Mutating a minibinder against an Achromobacter SWIM-type domain protein

The target is a SWIM-type domain-containing protein from Achromobacter, possibly a single domain of it, and the binder is a 71-residue minibinder. All structures and binding outcomes here are predictions, with no experimental measurements behind them.

Target sequence: MANTVQITATPKPFVVFLRGLDARVARTKATGMFDDESRYMELGYSQMLAHVQGREDFSRGRDAENVPPLLADVAELASAWVDGWNAAEESIAMAECSCCYDGFGNPCPHHG

Starting design: MKRYRHEANGRPDKELKKAVEKLLKELFKESEEEMAKAKSPKEREKAIEKLMAKIYLKLKALGVRFDSLFD

Co-folded model of the target and the binder:
């Protein structure tokens, strides 16, 4: 658990989210694992985090070409990011095409 | 999910962001090389701890808010 992020000496902090940092850290941690099963699971976790980042980046209006630089040099992470971006785009397209599904319980919040 | 909300000076976010990303890529590469040379799992765990500490200190020194280091 992170102990403390109380930083009081910084006069003008920039708030910058570094897209994909968590996925890249997990990928790097995986390269340090000796146990094959643990390494495989951590690699999968890193790809899941990249996928989630892609979904978030779509919802924030980022282009599909704007792969996070921290992920772009690792093919598996870049691919996972793109898959997440595409999945989010597809989900919105389906919602817009199928507004107010009359067959099942969720009154469509219009386009969303 | 907070995004960059304000700037301290002129063109700080694009150039700063590129510099931070380049720095982090270098740190990741160094850590992977260090882990490849490690002779025990304990040395590899130490390399990861050093990486996390370097990321934290470098971002703090640049005034970049560091919202999550995932374990």
């Amino acid at each position: 658990m992170a102990n403390t992020v109380q930083i009081t000496a910084t006069p003008k902090p920039f708030v910058v989210f570094l897209r994909g940092l968590d996925a890249r850290v997990a990928r790097t941690k995986a390269t340090g694992m000796f146990d094959d099963e643990s390494r495989y699971m951590e690699l999968g976790y890193s790809q899941m985090l990249a996928h989630v980042q892609g979904r978030e980046d779509f919802s924030r209006g980022r282009d599909a070409e704007n792969v996070p630089p921290l992920l772009a040099d690792v093919a598996e992470l870049a691919s996972a990011w793109v898959d997440g971006w595409n999945a989010a785009e597809e989900s919105i397209a389906m919602a817009e095409c199928s507004c107010c599904y009359d067959g099942f319980g969720n009154p469509c919040p219009h386009h969303g | 999910m907070k995004r960059y909300r304000h700037e301290a000076n002129g063109r700080p976010d694009k150039e700063l962001k590129k510099a931070v990303e380049k720095l982090l890529k270098e740190l990741f590469k160094e850590s992977e090389e260090e882990m490849a040379k490690a002779k025990s799992p304990k040395e590899r765990e130490k390399a990861i701890e050093k990486l996390m500490a370097k990321i934290y200190l470098k971002l703090k020194a640049l005034g970049v808010r560091f919202d999550s280091l995932f374990d």

The binder starts with two helices and a tail loop against the target. On helix 1, Phe28 sits among target Leu21, Arg24, Val25 and Thr28, while Glu32 forms salt bridges with target Arg24 and Arg27. Helix 2 reaches target Gly32 and Phe34, and the tail makes backbone hydrogen bonds with target Phe14. Each step mutates the baseline, the best binder so far, and is compared with it. Residues belong to the binder unless marked as the target's.

1. K25L replaces a helix 1 lysine that touches target Pro69 and Leu70 and hydrogen-bonds to that proline's backbone. Predicted binding is improved, and the mutation is kept. In a shifted pose, Leu25 rests on target Leu70, probably a better nonpolar match. Lys17 also gains a hydrogen bond to the backbone of target Phe17, and Lys29 a salt bridge with target Asp73.

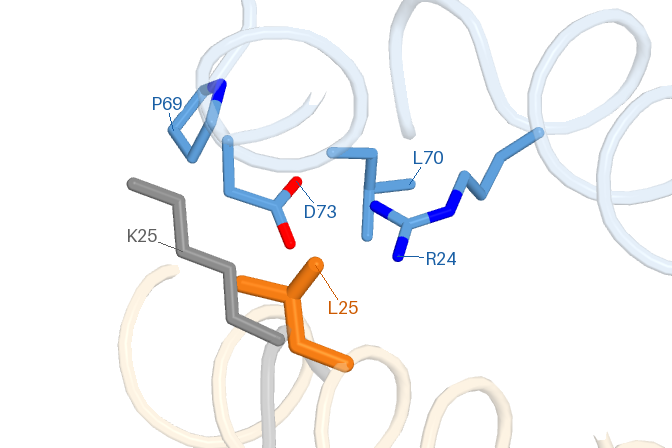
K25L, with the old side chain gray, the new one orange, and target Arg24, Pro69, Leu70 and Asp73 blue. In every panel, a dashed line is a polar contact in that particular model; the discussion ignores those that don't recur across predictions.

2. R44K changes a helix 2 arginine lying against target Gly32. Predicted binding is essentially unchanged, so the baseline stays. Although the pose moves, lysine keeps the contact, suggesting that either long, positive side chain serves here.

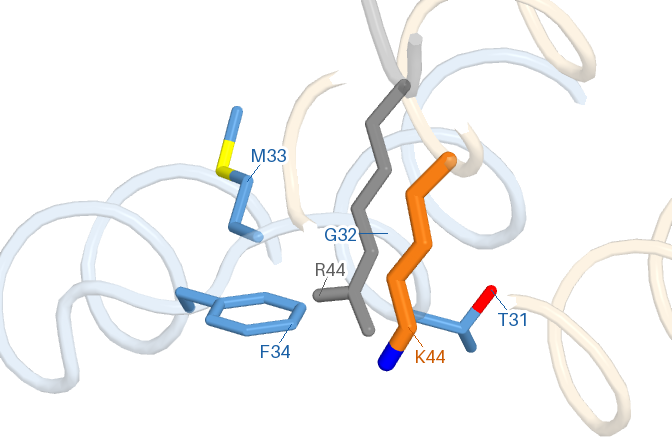
R44K beside target Thr31, Gly32, Met33 and Phe34.

3. K29Q removes the helix 1 charge that pairs with target Asp73. It comes out ahead in the prediction and joins the baseline. Gln29 hydrogen-bonds to the same aspartate, so a neutral partner appears sufficient. New contacts from Glu21 to target Leu70 and from Met35 to target Thr31 may contribute.

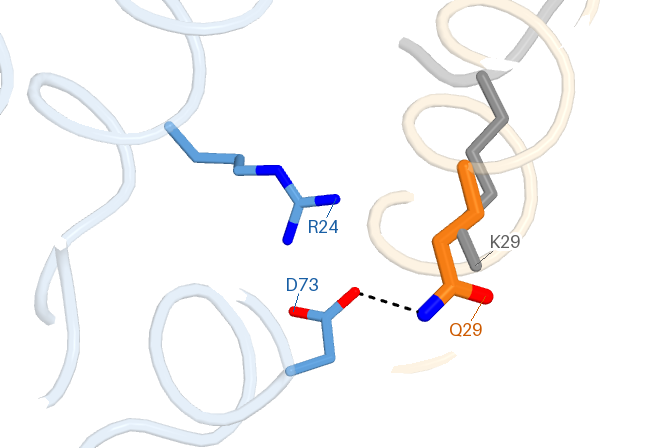
K29Q with target Arg24 and Asp73.

4. R44K/F66Y alters Arg44, which now touches target Gly32 and Phe34 and bonds to the backbone of target Met33, and tail residue Phe66, which has no stable contact. Predicted binding is weaker. The pose shifts, Lys44 lacks the hydrogen bond, and Tyr66 meets target Leu18 and Leu21. Either the lost bond or a hydroxyl among leucines could be responsible.

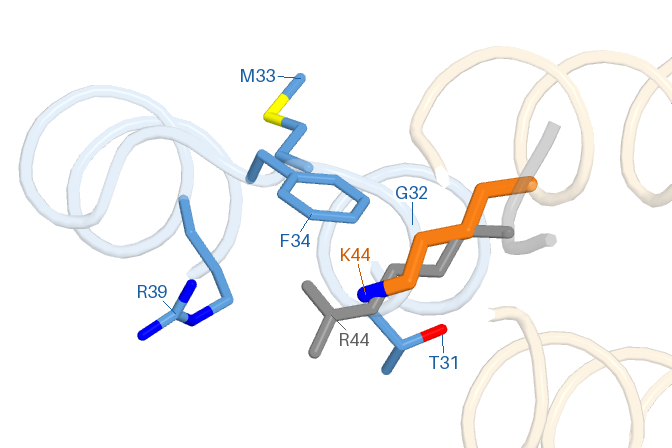
R44K near target Gly32, Met33, Phe34 and Arg39.

5. L16I/L69E changes Leu16 on helix 1, which has no lasting contact, and Leu69 in the tail, which leans on target Val25. The pair comes out behind in the prediction. In an altered pose, Ile16 reaches target Ile7, but Glu69 holds no contact. Trading a nonpolar contact for a charge may be the cost.

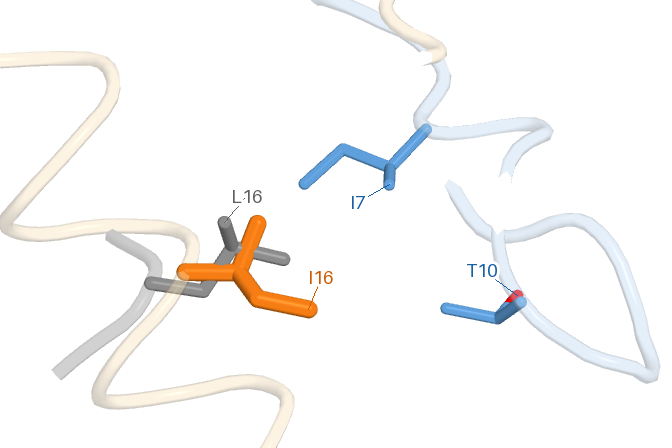
L16I with target Ile7 and Thr10.

6. L16I alone changes the same unengaged leucine. Predicted binding stays about level, and the mutation is not kept. Ile16 only grazes target Ile7. This points to L69E, alone or in combination, as the liability in step 5.

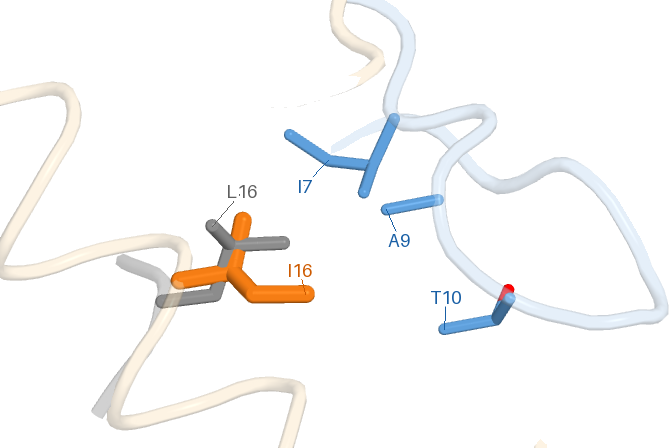
L16I near target Ile7, Ala9 and Thr10.

7. K17I/D67S replaces Lys17 on helix 1, which touches target Val16 and Leu18 and bonds to the backbone between them, and Asp67, a tail residue without a steady partner. Predicted binding is about the same, and the baseline stands. Ile17 retains only target Val16, and Ser67 stays free. The lysine's hydrogen bond seems dispensable here, unless the serine compensates.

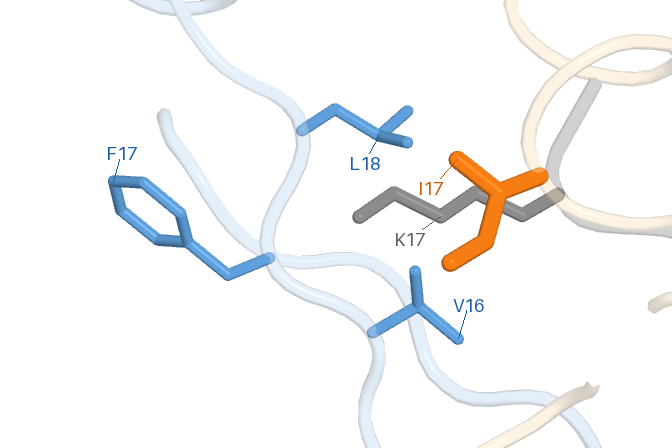
K17I beside target Val16, Phe17 and Leu18.

8. S68P/L69E mutates neighbors in the tail: Ser68 has no stable contact, and Leu69 touches target Val25. Predicted binding is stronger, and both mutations are carried forward. Pro68 takes over that valine, which Glu69 merely brushes, and Arg44 now bonds to the backbone of target Lys29 and Gly32. Proline may stiffen the loop and replace the nonpolar contact lost in step 5, though it is never tested alone.

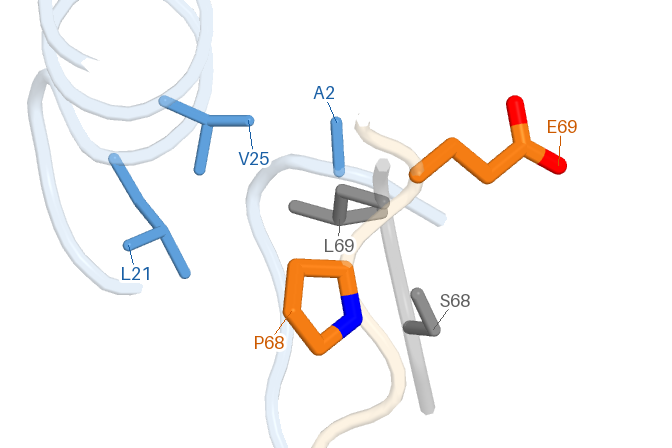
S68P/L69E with target Ala2, Leu21 and Val25.

9. F70E puts an acid in place of a tail ring that lies across target Val25, Thr28 and Lys29. Predicted binding is greatly reduced. Glu70 finds no steady partner, and the pose changes. This face of the target helix apparently needs nonpolar bulk, despite its lysine.

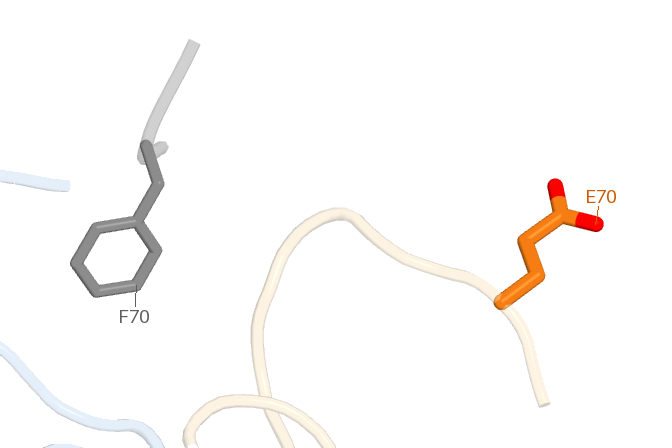
F70E, with the old binder laid onto the new pose.

10. E21D shortens a helix 1 glutamate that touches target Pro69 and Leu70. The design falls far behind in the prediction. Asp21 reaches only the proline, and as the binder moves, Lys17 loses its backbone bond and its contact with target Leu18. With charge preserved, reach is the likely issue.

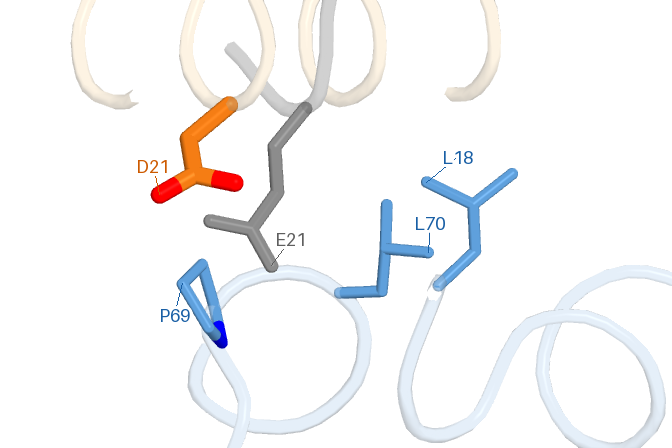
E21D near target Leu18, Pro69 and Leu70.

11. E32D shortens another helix 1 glutamate, which pairs with target Arg24, hydrogen-bonds to target Thr28 and touches target Thr31. Predicted binding is much weaker. In a shifted pose, Asp32 forms salt bridges with target Arg24 and Arg27 but leaves both threonines. Extra charge pairing seemingly cannot replace that fit.

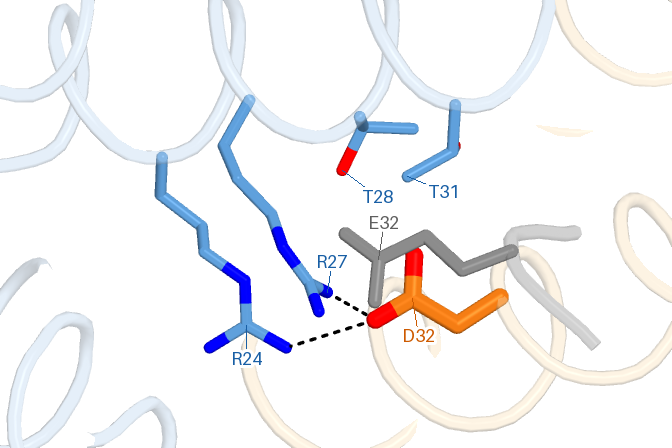
E32D among target Arg24, Arg27, Thr28 and Thr31.

12. P41R/F70E changes Pro41 on helix 2, which rests on target Phe34, and Phe70, which covers target Val25, Thr28 and Lys29. Predicted binding drops sharply. Arg41 preserves its contact in the new pose, while Glu70 has none. Given step 9, F70E could explain the whole loss.

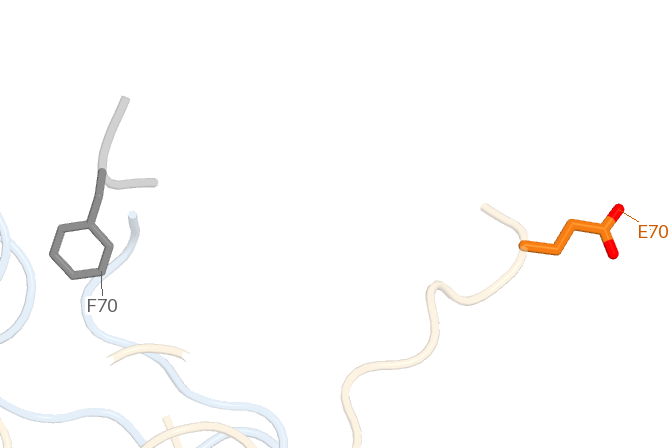
F70E, with the previous binder superimposed on the new pose.

13. V20L enlarges a helix 1 valine in contact with target Val5. It comes out far behind in the prediction. Leu20 meets target Leu18 instead, and Leu16 loses target Ile7. The larger side chain probably fits poorly against the target strand.

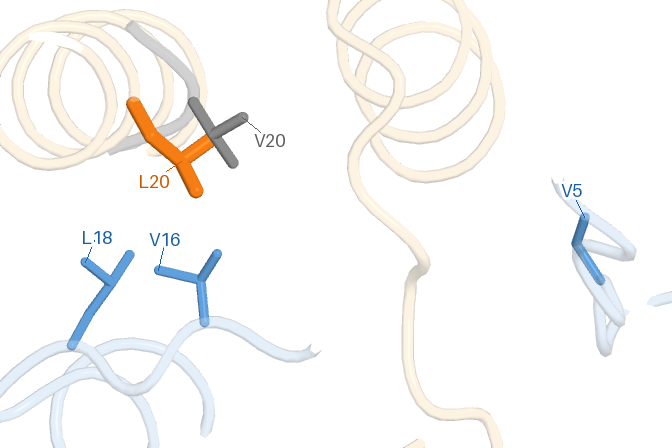
V20L with target Val5, Val16 and Leu18.

14. F70E/D71Q replaces the ring on target Val25, Thr28 and Lys29, along with terminal Asp71, which skims that lysine. Predicted binding is far weaker. The pose moves, Glu70 is disengaged, and Gln71 only grazes target Val15. Losing the ring is again the likely cause.

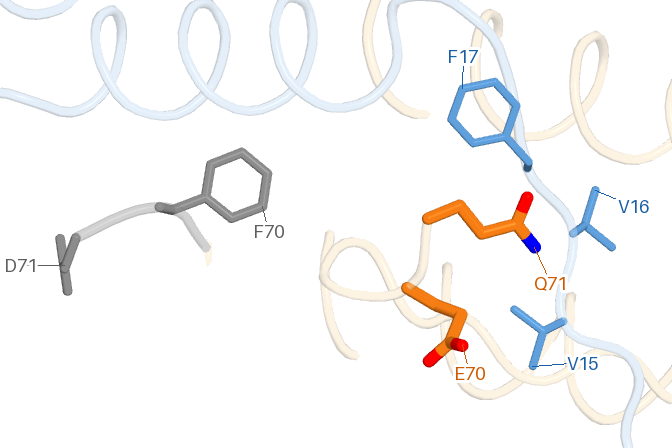
F70E/D71Q with target Val15, Val16 and Phe17, the old binder overlaid on the new pose.

15. K17I/F66Y changes Lys17, still lying along target Val16 to Leu18, and Phe66, which in this baseline nestles among target Val5, Leu21 and Val25. The prediction puts the pair well behind. With the binder repositioned, Ile17 keeps only target Val16 and Tyr66 only target Leu21. Both lose contacts, so this step cannot separate their effects.

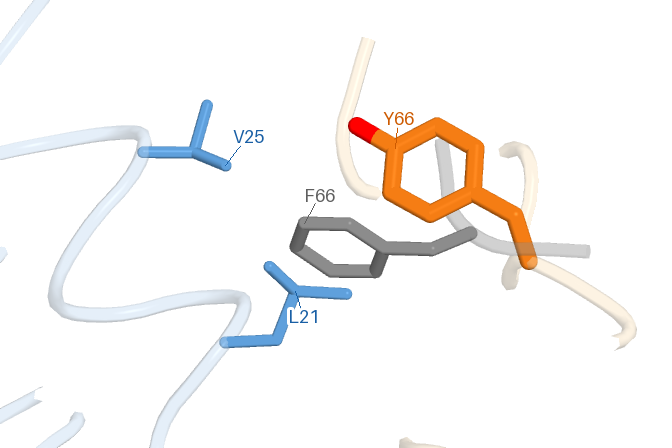
F66Y with target Leu21 and Val25, the old binder overlaid on the new pose.

16. K17F swaps in a ring for the lysine that touches target Val16 and Leu18 and bonds to the backbone of target Phe17. Predicted binding is heavily reduced. The ring retains only target Leu18, while Phe66 and Pro68 both leave target Val25. Since step 7 tolerates losing the hydrogen bond, albeit on an earlier baseline, the ring's shape may be the problem.

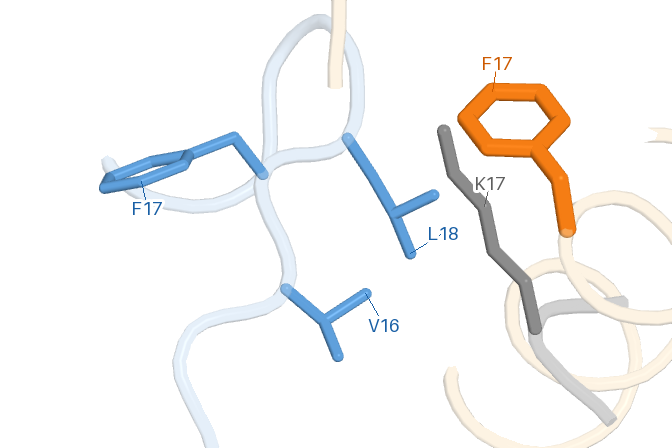
K17F beside target Val16, Phe17 and Leu18.

17. F66Y alone adds a hydroxyl to the ring among target Val5, Leu21 and Val25. Predicted binding is much weaker. The pose shifts, Tyr66 holds only the leucine, and Phe70 loses target Thr28 and Lys29. This nonpolar site probably accommodates a hydroxyl poorly, which could also account for step 15.

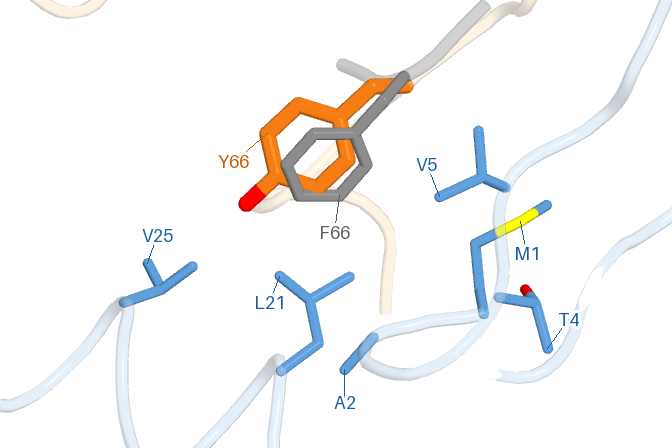
F66Y near target Thr4, Val5, Leu21 and Val25.

18. F66Y/F70E changes both tail rings, which together cover target Val5, Leu21, Val25, Thr28 and Lys29. This design comes out far behind in the prediction. Neither new side chain keeps a stable contact in the shifted pose. Helix 2 gains contacts with the target helix, but they apparently cannot compensate.

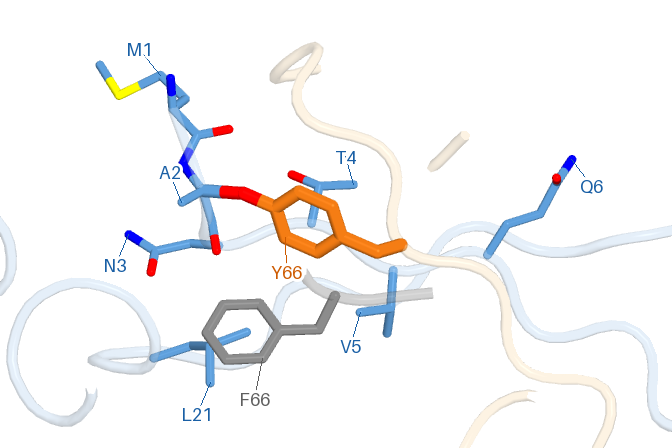
F66Y with target Met1 through Gln6 and Leu21, the old binder overlaid on the new pose.

The best design is the baseline from step 8, carrying K25L/K29Q/S68P/L69E. Its predicted binding is far stronger than the starting design's, and its interface is modelled with confidence.

Final design: MKRYRHEANGRPDKELKKAVEKLLLELFQESEEEMAKAKSPKEREKAIEKLMAKIYLKLKALGVRFDPEFD

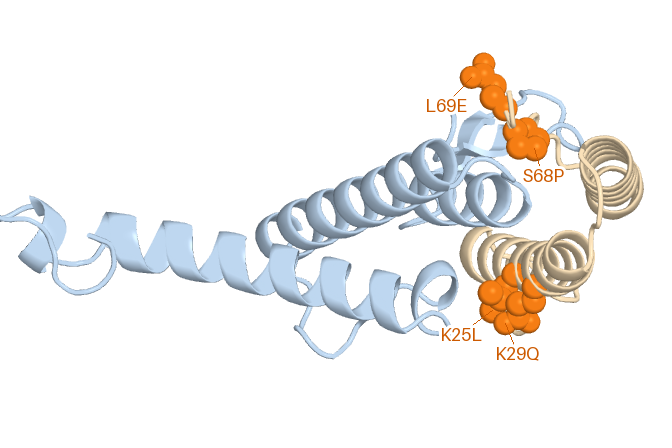
The final complex, with the target pale blue, the binder pale orange and the mutated side chains as orange spheres.

Against this target, the predictions favor nonpolar coverage of the target helix from Leu21 to Gly32, supplied by binder Phe28, Met35, Phe66, Pro68 and Phe70. They favor leucine at binder position 25 against target Leu70, glutamine at 29 toward target Asp73, a compact valine at 20, and the full reach of glutamate at 21 and 32. Lys17 and Arg44 bond to the target backbone, while Gly63 and Arg65 pair backbone to backbone along target Gln6 to Ala9. The predictions disfavor aspartate at binder position 21 or 32, leucine at 20, phenylalanine at 17, tyrosine at 66 and glutamate at 70. Glutamate at 69 comes out ahead only alongside Pro68, which keeps target Val25 covered.